# Designing a nanobody against ribosomal protein bS6

The target is small ribosomal subunit protein bS6.

Target sequence: MAKYETMLITSAALDEEATAALVGKFKTLIENNGTIDSIDEWGKRRLAYPINDEEEGVYTVINFTSEPSFPAELDRVYKITEGVMRSLIVAHEE

Starting nanobody, numbered sequentially along the chain: QVQLQESGGGLVQAGGSLRLSCAASGFIRNIIDMGWYRQAPGKEREFVAAIYRRGTTDYADSVKGRFTISRDNAKNTVYLQMNSLKPEDTAVYYCAAEVFRRSKLSDYWGQGTQVTVSS

The predicted pose of the binder on its target:
Amino acid sequence: MAKYETMLITSAALDEEATAALVGKFKTLIENNGTIDSIDEWGKRRLAYPINDEEEGVYTVINFTSEPSFPAELDRVYKITEGVMRSLIVAHEE
Amino acid sequence: QVQLQESGGGLVQAGGSLRLSCAASGFIRNIIDMGWYRQAPGKEREFVAAIYRRGTTDYADSVKGRFTISRDNAKNTVYLQMNSLKPEDTAVYYCAAEVFRRSKLSDYWGQGTQVTVSS
């Protein structure tokens, strides 16, 4: 088991219900493969650089513990999920 | 931390070209995106171009078709090819990186490189 942190940026065009469902999907995926250590909802923030003319995104940061094989699967699911504008998964440093 | 080192600025005639480089070191695996901003005297710093870790690029309208951003992953270096330069492109050009580490989002900036386009 190792510790990871992930940042998920979802489209601000999604309403609150759609955003919660999308984030909830990833929370469940992580919980099925490890333990969520914390969730920090940064909310809507202005993007430093526009993406497809969108100037805002909804940011969620999750710290989790899992086997080292799971982050690759999480990254794969991020990349194929509509509404995910940006994502990053990194090993947690001390 | 991330360190950014710009190079390639200088004096050039209108219509000319320059290539800027930005070499990154430190926690480079934590970089989400890198880009270029510029600041002319008395003006606010403005976005020029960005490249994201997945390879997508974006440009300010004022430079589209003239500037190209690219990346050499082996050298951890981002380039800005500036063609058809105009006097209004005169500015200090800053490399910037957006970094996600320890559950924080941070911006890192180089010291800047002067580009001067004479008529």
């Amino acid at each position: 088991m190792a510790k990871y942190e992930t940042m998920l940026i979802t489209s601000a065009a999604l309403d609150e219900e759609a955003t919660a469902a999308l984030v909830g999907k990833f929370k469940t995926l992580i919980e099925n493969n490890g333990t969520i250590d914390s969730i920090d909802e940064w909310g809507k923030r202005r993007l430093a650089y526009p993406i497809n003319d969108e100037e805002e995104g909804v940011y969620t940061v999750i710290n989790f513990t899992s086997e080292p094989s799971f982050p690759a699967e999480l990254d794969r699911v991020y990349k194929i999920t509509e509404g995910v504008m940006r994502s990053l998964i990194v090993a947690h440093e001390e | 931390q991330v360190q950014l080192q710009e190079s390639g600025g200088g004096l050039v005639q209108a219509g000319g070209s320059l290539r800027l480089s930005c070499a990154a070191s430190g926690f480079i695996r934590n970089i989400i995106d890198m880009g270029w901003y510029r600041q002319a005297p008395g003006k606010e710093r403005e976005f020029v171009a960005a490249i994201y870790r997945r390879g997508t690029t974006d440009y300010a309208d004022s430079v589209k078709g003239r500037f190209t951003i690219s990346r050499d992953n082996a050298k951890n270096t981002v380039y800005l090819q500036m063609n058809s330069l105009k006097p209004e492109d005169t500015a200090v050009y800053y490399c910037a990186a957006e970094v996600f580490r320890r559950s924080k989002l941070s911006d890192y900036w180089g010291q800047g490189t002067q580009v001067t386009v004479s008529s």

All structures and binding effects here are computed rather than measured, and they may be mistaken.

## The nanobody's three CDR loops

The first trial makes K104F in the nanobody's CDR3, and it is predicted to weaken binding. A flexible, positively charged side chain becomes an aromatic ring. Neither version can be placed reliably on the target, so contacts cannot explain the difference. The starting sequence remains the template, meaning the best design so far and the one on which the next edits are made.

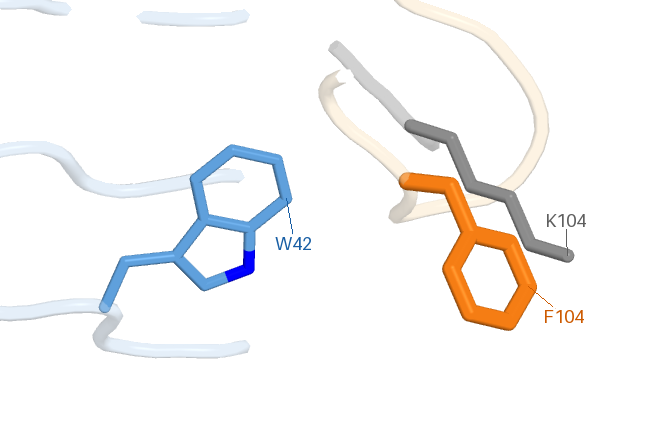
Binder edit K104F near target W42, with the old side chain in gray, the new one in orange and the target in blue. Throughout, dashed lines are the polar contacts of just the one model drawn; the text counts only contacts that most of the models share.

The second trial pairs R54P in CDR2 with F100V in CDR3 and gives a poorer predicted binder. Proline removes a charge and restricts the backbone, while valine offers less nonpolar surface than phenylalanine. With no dependable pose before or after, neither change can be tied to an interaction, and both are dropped.

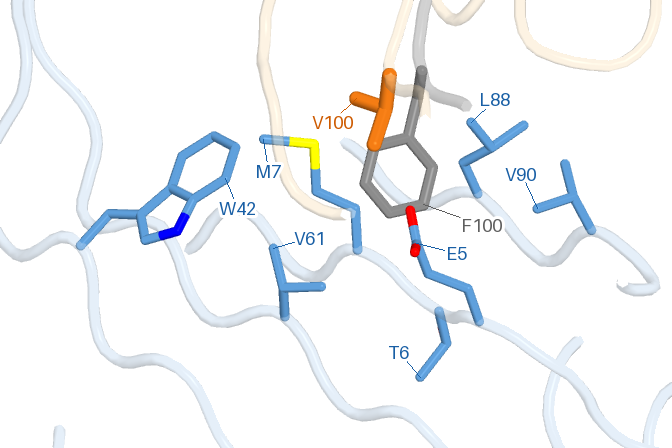
Binder edit F100V with target residues including M7, V61, L88 and V90.

In trial 3, R54L in CDR2 and R102Q in CDR3 are together predicted to be damaging. Each removes a positive charge, leaving a hydrophobic side chain at 54 and a neutral, polar one at 102. The binding geometry is still uncertain, and the template stays as it is.

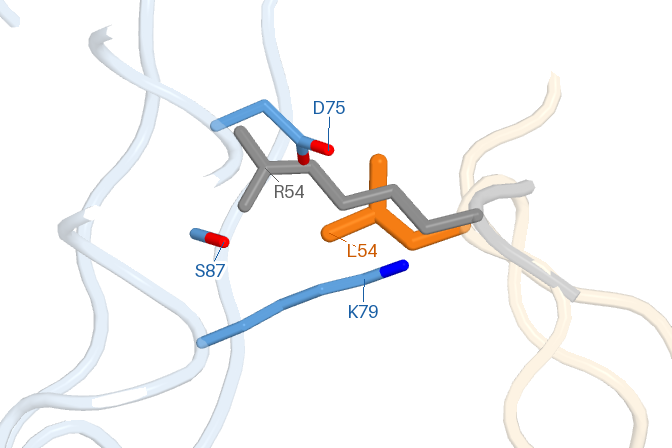
Binder edit R54L with target D75, K79 and S87, the old binder overlaid on the new pose.

Trial 4 combines I32Y in CDR1 with L105I in CDR3, and the design is predicted to bind more weakly. One edit adds a bulky ring, and the other moves a branch closer to the backbone. Again there are no trustworthy contacts to compare, and neither is kept.

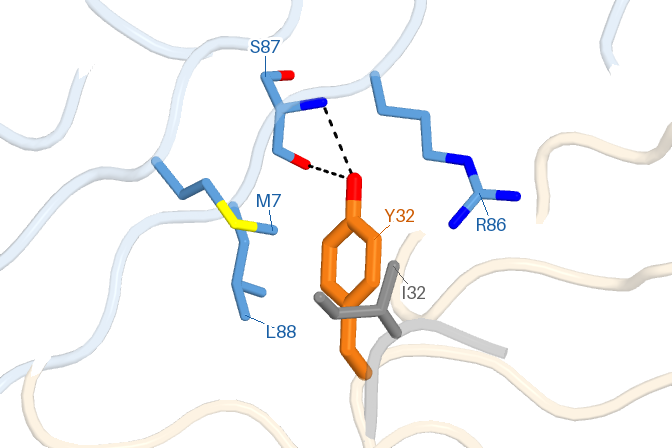
Binder edit I32Y with target M7, R86, S87 and L88.

Next come G35I in CDR1 and S103Y in CDR3, which are predicted to weaken binding. Both replace small residues with much larger ones, but without a settled pose there is no telling whether crowding is the cause. The starting sequence is still the template.

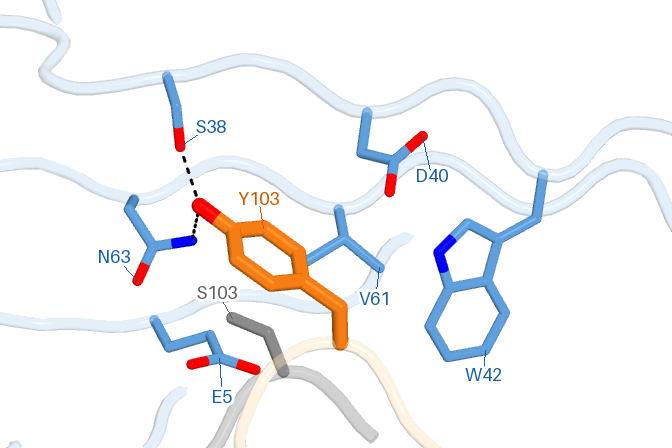
Binder edit S103Y with target residues including E5, D40, W42 and N63.

Trial 6 makes I32L alone in CDR1, and the modelled interface improves. The nanobody now has a well-defined pose, with its L32 resting against target R86 and L88. Leucine and isoleucine are the same size, so the likely difference is shape: leucine branches farther from the backbone, which may fit better against L88 and the nonpolar stem of R86. This design becomes the template.

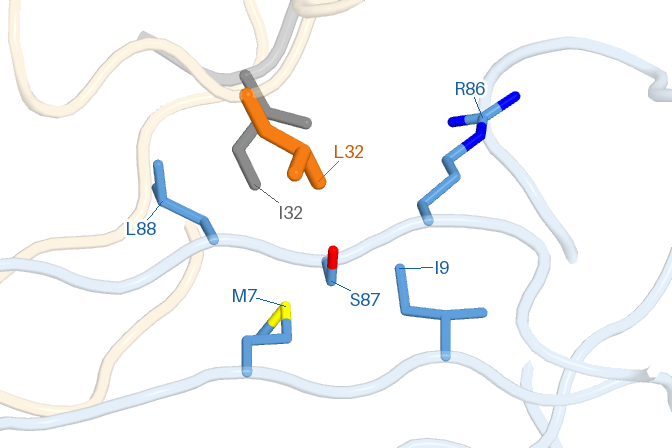
Binder edit I32L with target M7, I9, R86, S87 and L88.

## The target's sheet and the loop around Y49

Trial 7 introduces A50W in CDR2 and F100Y in CDR3, and the pair is predicted to be severely damaging. In the template, binder A50 sits against Y49 in a target loop. Binder F100 lies on the target's sheet, touching E5, T6, M7, V61, L88 and V90.

After the edits, the pose is no longer reliable. Tryptophan may be too large for the space beside Y49, or tyrosine's hydroxyl may suit the largely nonpolar sheet patch poorly. The trial cannot separate these possibilities, and both edits are discarded.

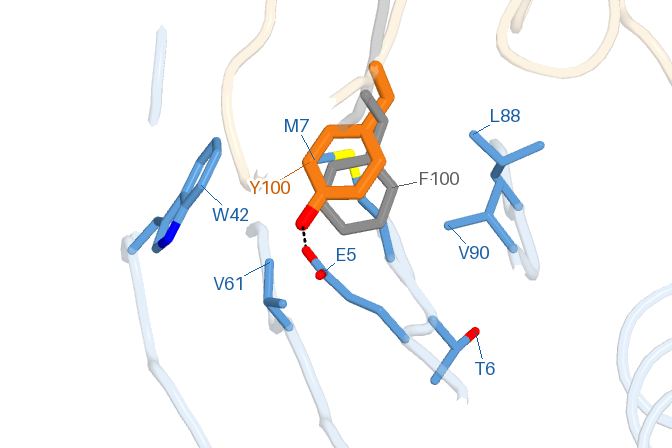
Binder edit F100Y with target E5, T6, M7, W42, V61, L88 and V90.

M34T in CDR1 and R54G in CDR2, the edits of trial 8, are predicted to be tolerated, with essentially no change. Binder residue 34 only grazes target Y49 as either methionine or threonine. Binder R54 leans on target K79 and hydrogen bonds to S87, whereas glycine makes no lasting contact. Those interactions may be worth little, perhaps because holding a flexible arginine still has a cost, or M34T may offset their loss. The template keeps M34 and R54.

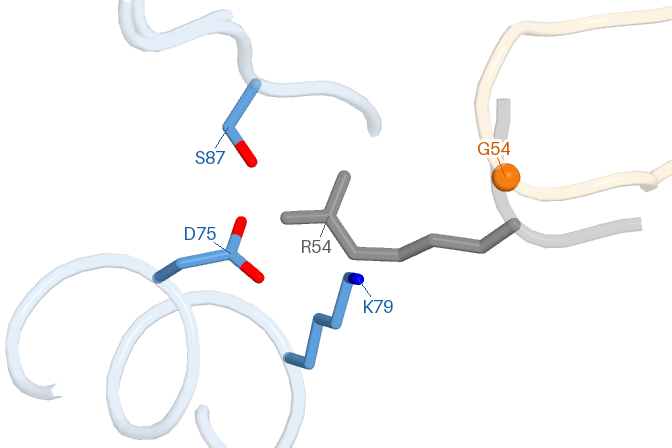
Binder edit R54G with target D75, K79 and S87.

With D58F in CDR2 and F100W in CDR3, trial 9 is predicted to bind far more weakly. Binder D58 has only glancing contact with target P50, I51 and N52, while F100 is closely seated on the sheet. The edited design loses its defined pose. Disturbing F100 looks the likelier cause, though this pair alone cannot establish that, and the template is unchanged.

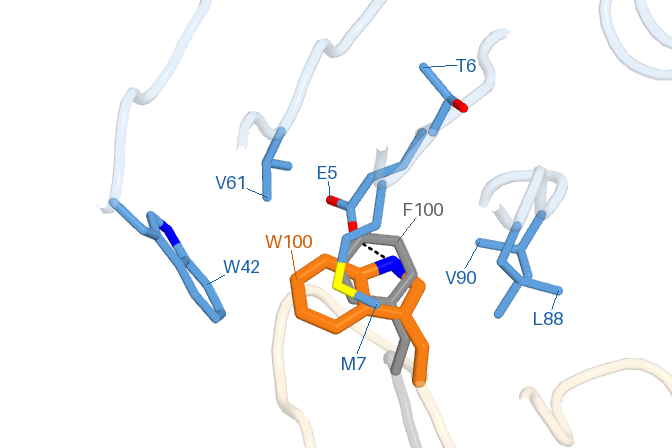
Binder edit F100W with target residues including M7, W42, V61 and L88.

Trial 10 makes D33S in CDR1, and the modelled interface deteriorates. Binder D33 presses against target Y49 and forms a salt bridge with R86. Serine, shorter and uncharged, loses the bridge and hardly reaches Y49. Those losses plausibly explain the result, and D33 stays.

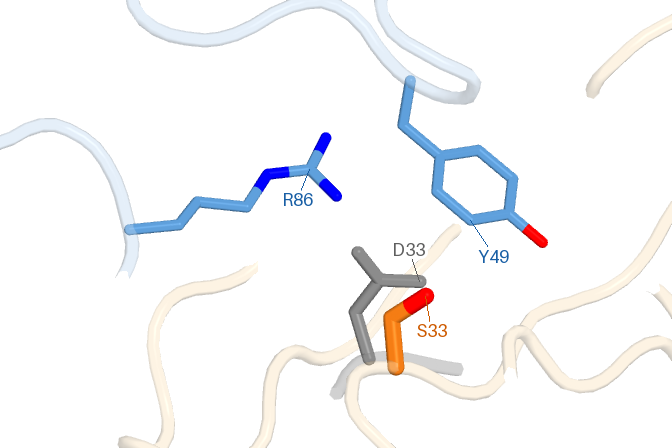
Binder edit D33S with target Y49 and R86.

In trial 11, R29D in CDR1 and Y52D in CDR2 are predicted to strengthen binding greatly. Binder residue 29 just brushes target L88 and V90 both before and after. Binder Y52 lies against target Y49, I51 and R86 and hydrogen bonds to the backbone of P50, while D52 makes only light contact with M85 and R86. The contacts around target Y49 also rearrange: binder D33 gains a hydrogen bond to it, D58 now packs against it, and Y37 no longer does.

The edited residues' own contacts do not explain so large a gain. Removing the ring may let neighbouring residues settle around Y49, and added negative charge may suit the region around R86. Neither edit is tested alone, and both enter the template.

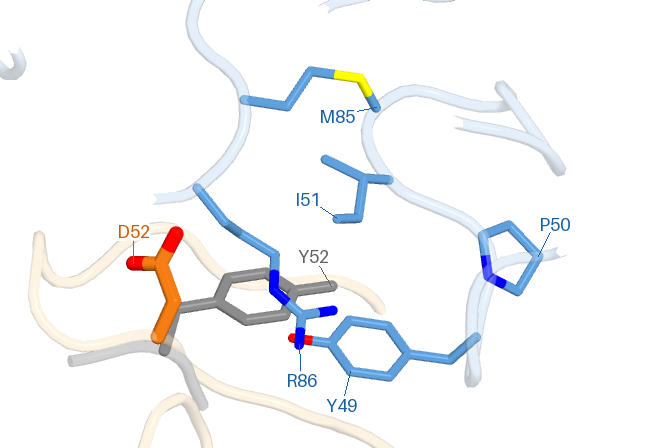
Binder edit Y52D with target Y49, P50, I51, M85 and R86.

Trial 12 repeats D33S on this new template and yields a poorer predicted binder. Serine stays packed against target Y49 this time, but it lacks both the aspartate's hydrogen bond to Y49 and its salt bridge to R86. The bridge is lost in both D33S trials, which suggests that the charge matters. D33 is retained.

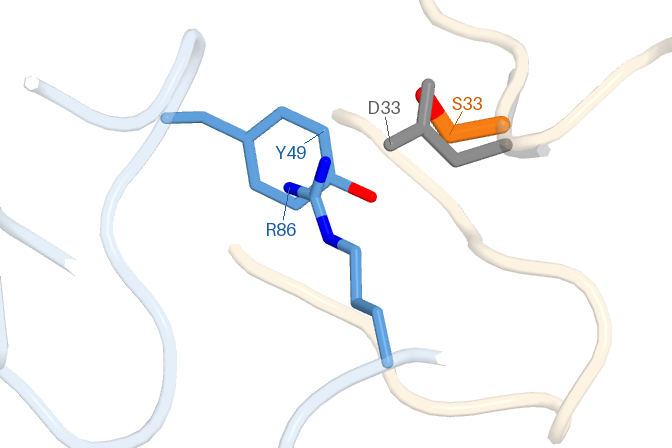
Binder edit D33S in trial 12, with target Y49 and R86.

## CDR3 and the target's strands

R102Y in CDR3, the edit of trial 13, is predicted to be damaging. Either residue can hydrogen bond through its backbone to target E5, but only arginine forms a salt bridge with target E93. The neighbouring binder residue, R101, also loses its packing against E93. This acidic spot appears to prefer a positive partner, and R102 stays.

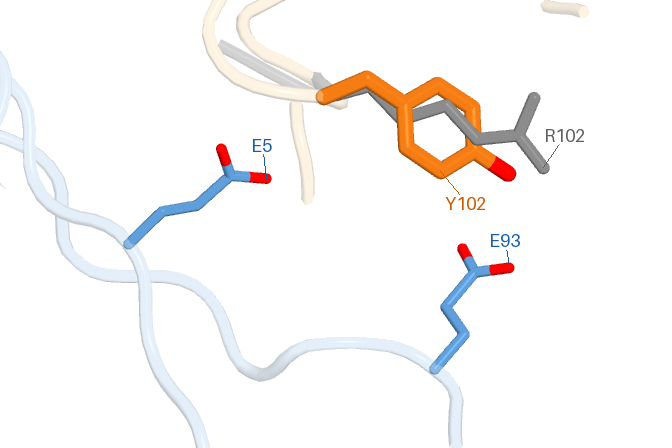
Binder edit R102Y with target E5 and E93.

Trial 14 makes F100W by itself, and the modelled interface deteriorates sharply. Phenylalanine's broad contact with the target patch around M7, V61, L88 and V90 gives way to an uncertain pose. This edit is therefore enough to cause a large loss without the D58F of trial 9. Tryptophan is also aromatic and hydrophobic, so the site probably selects for size and shape as well. The template keeps F100.

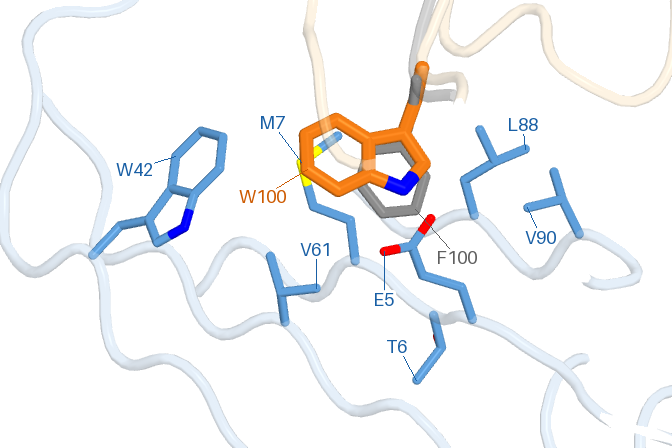
Binder edit F100W with target E5, T6, M7, W42, V61, L88 and V90.

Trial 15 combines F100D and L105Y, both in CDR3, and is predicted to bind much more weakly. In the template, binder L105 rests on target M7 and W42, extending the hydrophobic contact made by F100. The variant cannot be placed with confidence. Burying a charge at 100 would probably be costly, and tyrosine may be too bulky at 105, but their shares of the loss are unknown. Neither is carried forward.

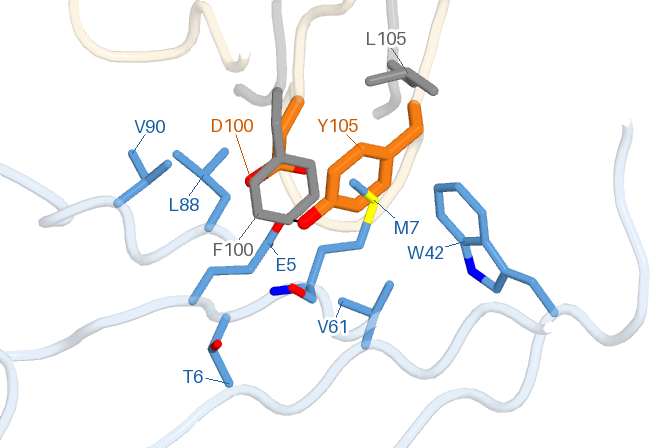
Binder edits F100D and L105Y with target residues including M7, W42, V61 and L88.

## CDR1 and CDR2 along the target's R86 strand

In trial 16, the CDR1 edits N30V and L32S produce a far poorer predicted binder. Binder N30 only skims target L88 and V90, whereas L32 sits against R86 and L88. With both changed, no reliable pose remains. A small, polar serine probably cannot replace leucine's packing, which would agree with trial 6, although N30V may contribute. The template stands.

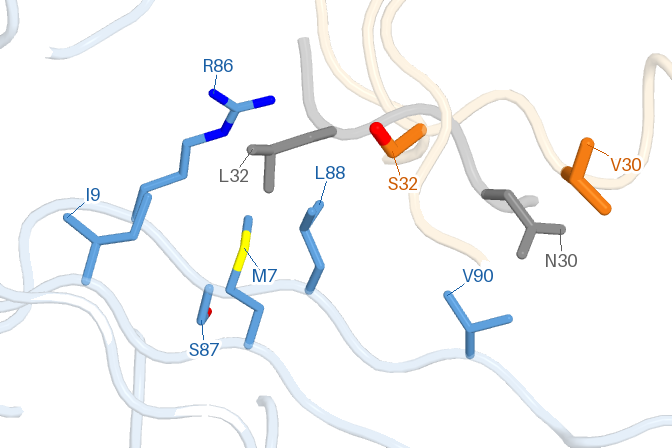
Binder edits L32S and N30V with target residues including R86, L88 and V90.

Trial 17 brings M34I in CDR1 and R53S in CDR2, and the design is predicted to bind much more tightly. Binder residue 34 has no persistent target contact in either form. At 53, arginine's packing against target L88 is exchanged for a hydrogen bond from serine to the backbone of target S87. Meanwhile, binder D33 loses its hydrogen bond to target Y49.

A short hydroxyl side chain may let CDR2 fit more closely against the strand, and isoleucine could help indirectly by supporting the nanobody's loops. The gain belongs to the pair, and both edits join the template.

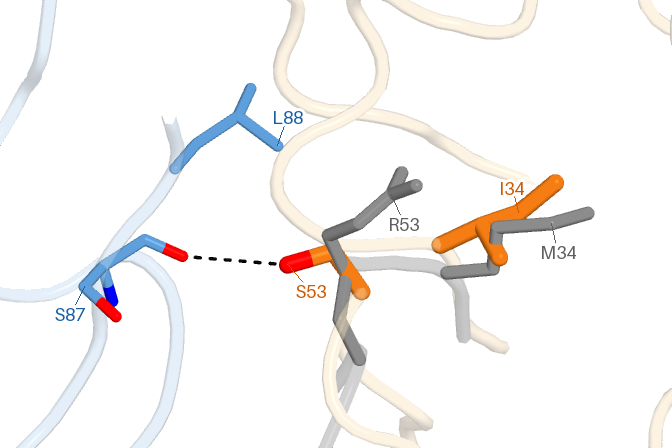
Binder edits R53S and M34I with target S87 and L88.

F27M in CDR1 and D58R in CDR2 follow in trial 18 and are predicted to weaken binding substantially. Binder F27 has a faint contact with target E93 that methionine does not maintain. Binder D58 by now forms a salt bridge with target R86 as well as lying against Y49. Arginine keeps the Y49 contact but loses the bridge.

Binder S53 also loses its bond to the target's S87 backbone, although D33 regains its hydrogen bond to Y49. Repulsion from R86 is a plausible cause, but D58R is not tested alone. Both edits are dropped.

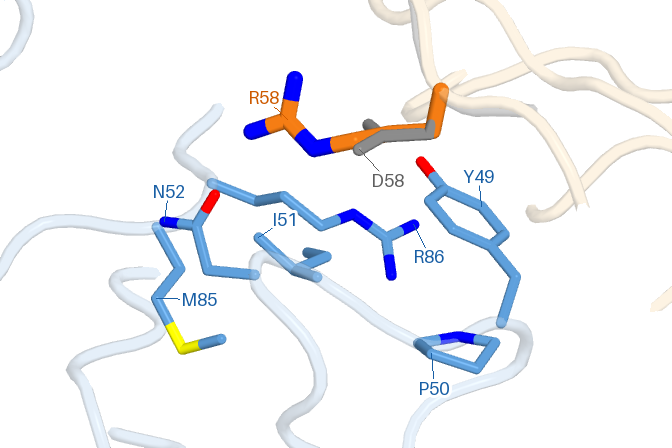
Binder edit D58R with target residues including Y49, I51 and R86.

## CDR3 beside target A48 and E5

Trial 19 makes E98W and S103K in CDR3, and the modelled interface deteriorates greatly. Binder residue 98 contacts target A48 either way. Binder S103 hydrogen bonds to target E5 and N63, in addition to a backbone bond with E5. Lysine keeps only the backbone bond and reaches to target D40, packing against it and forming a salt bridge.

Elsewhere, binder F100 loses contact with target V90, and binder D33 gains a hydrogen bond to target Y49. The new bridge may be a poor trade for serine's short-range bonds, or either larger residue may shift CDR3. Neither edit is kept.

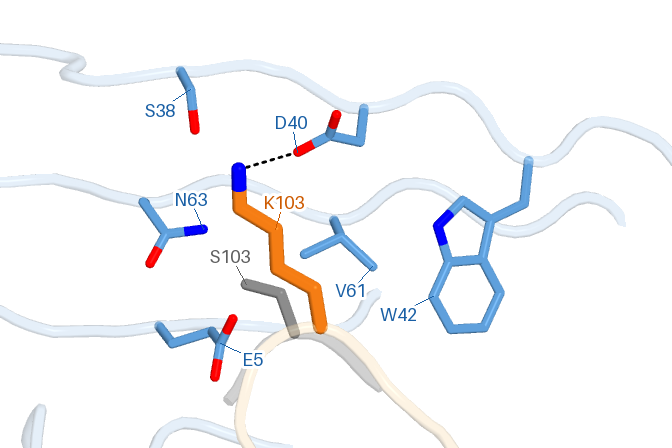
Binder edit S103K with target residues including E5, D40 and N63.

## The whole interface

The best design is the template from trial 17, which carries R29D, I32L, M34I, Y52D and R53S. It has a confidently modelled interface and is predicted to bind far more tightly than the starting nanobody.

Final sequence: QVQLQESGGGLVQAGGSLRLSCAASGFIDNILDIGWYRQAPGKEREFVAAIDSRGTTDYADSVKGRFTISRDNAKNTVYLQMNSLKPEDTAVYYCAAEVFRRSKLSDYWGQGTQVTVSS

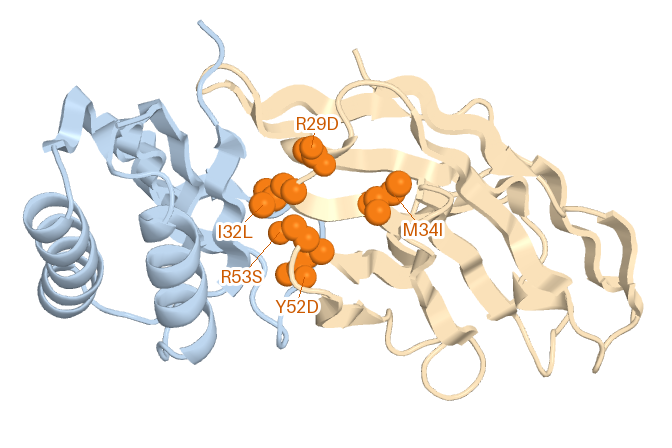
The final complex, with the target in pale blue, the binder in pale orange and side chains that differ from the start as orange spheres.

On the target's sheet, the predictions favor hydrophobic side chains of a particular shape. Binder F100 covers the patch around target M7, V61, L88 and V90, with binder L32 against target L88 and binder L105 against target M7 and W42. Single edits support phenylalanine over tryptophan at 100 and leucine over isoleucine at 32.

Around target Y49 and R86, they favor a compact, acidic binder surface. In the final model, binder D33, A50, D58 and framework F47 surround Y49, while D52 and D58 make the salt bridges to R86. Target E93 calls for the opposite charge, supplied by binder R101 and R102. Small polar residues complete the fit, with binder S53 bonding to the backbone of target S87 and binder S103 to target E5 and N63.

The predictions argue against replacing the binder's F100 or removing the charges at 33 and 102. With less certainty, since the edits come in pairs, they also disfavor serine or tyrosine at 32, bulky residues at 50 and 103, and a positive charge at 58. What they favor overall is a closely fitting phenylalanine flanked by leucines, acids facing R86, bases facing E93, and short hydrogen-bonding side chains along the target's strands.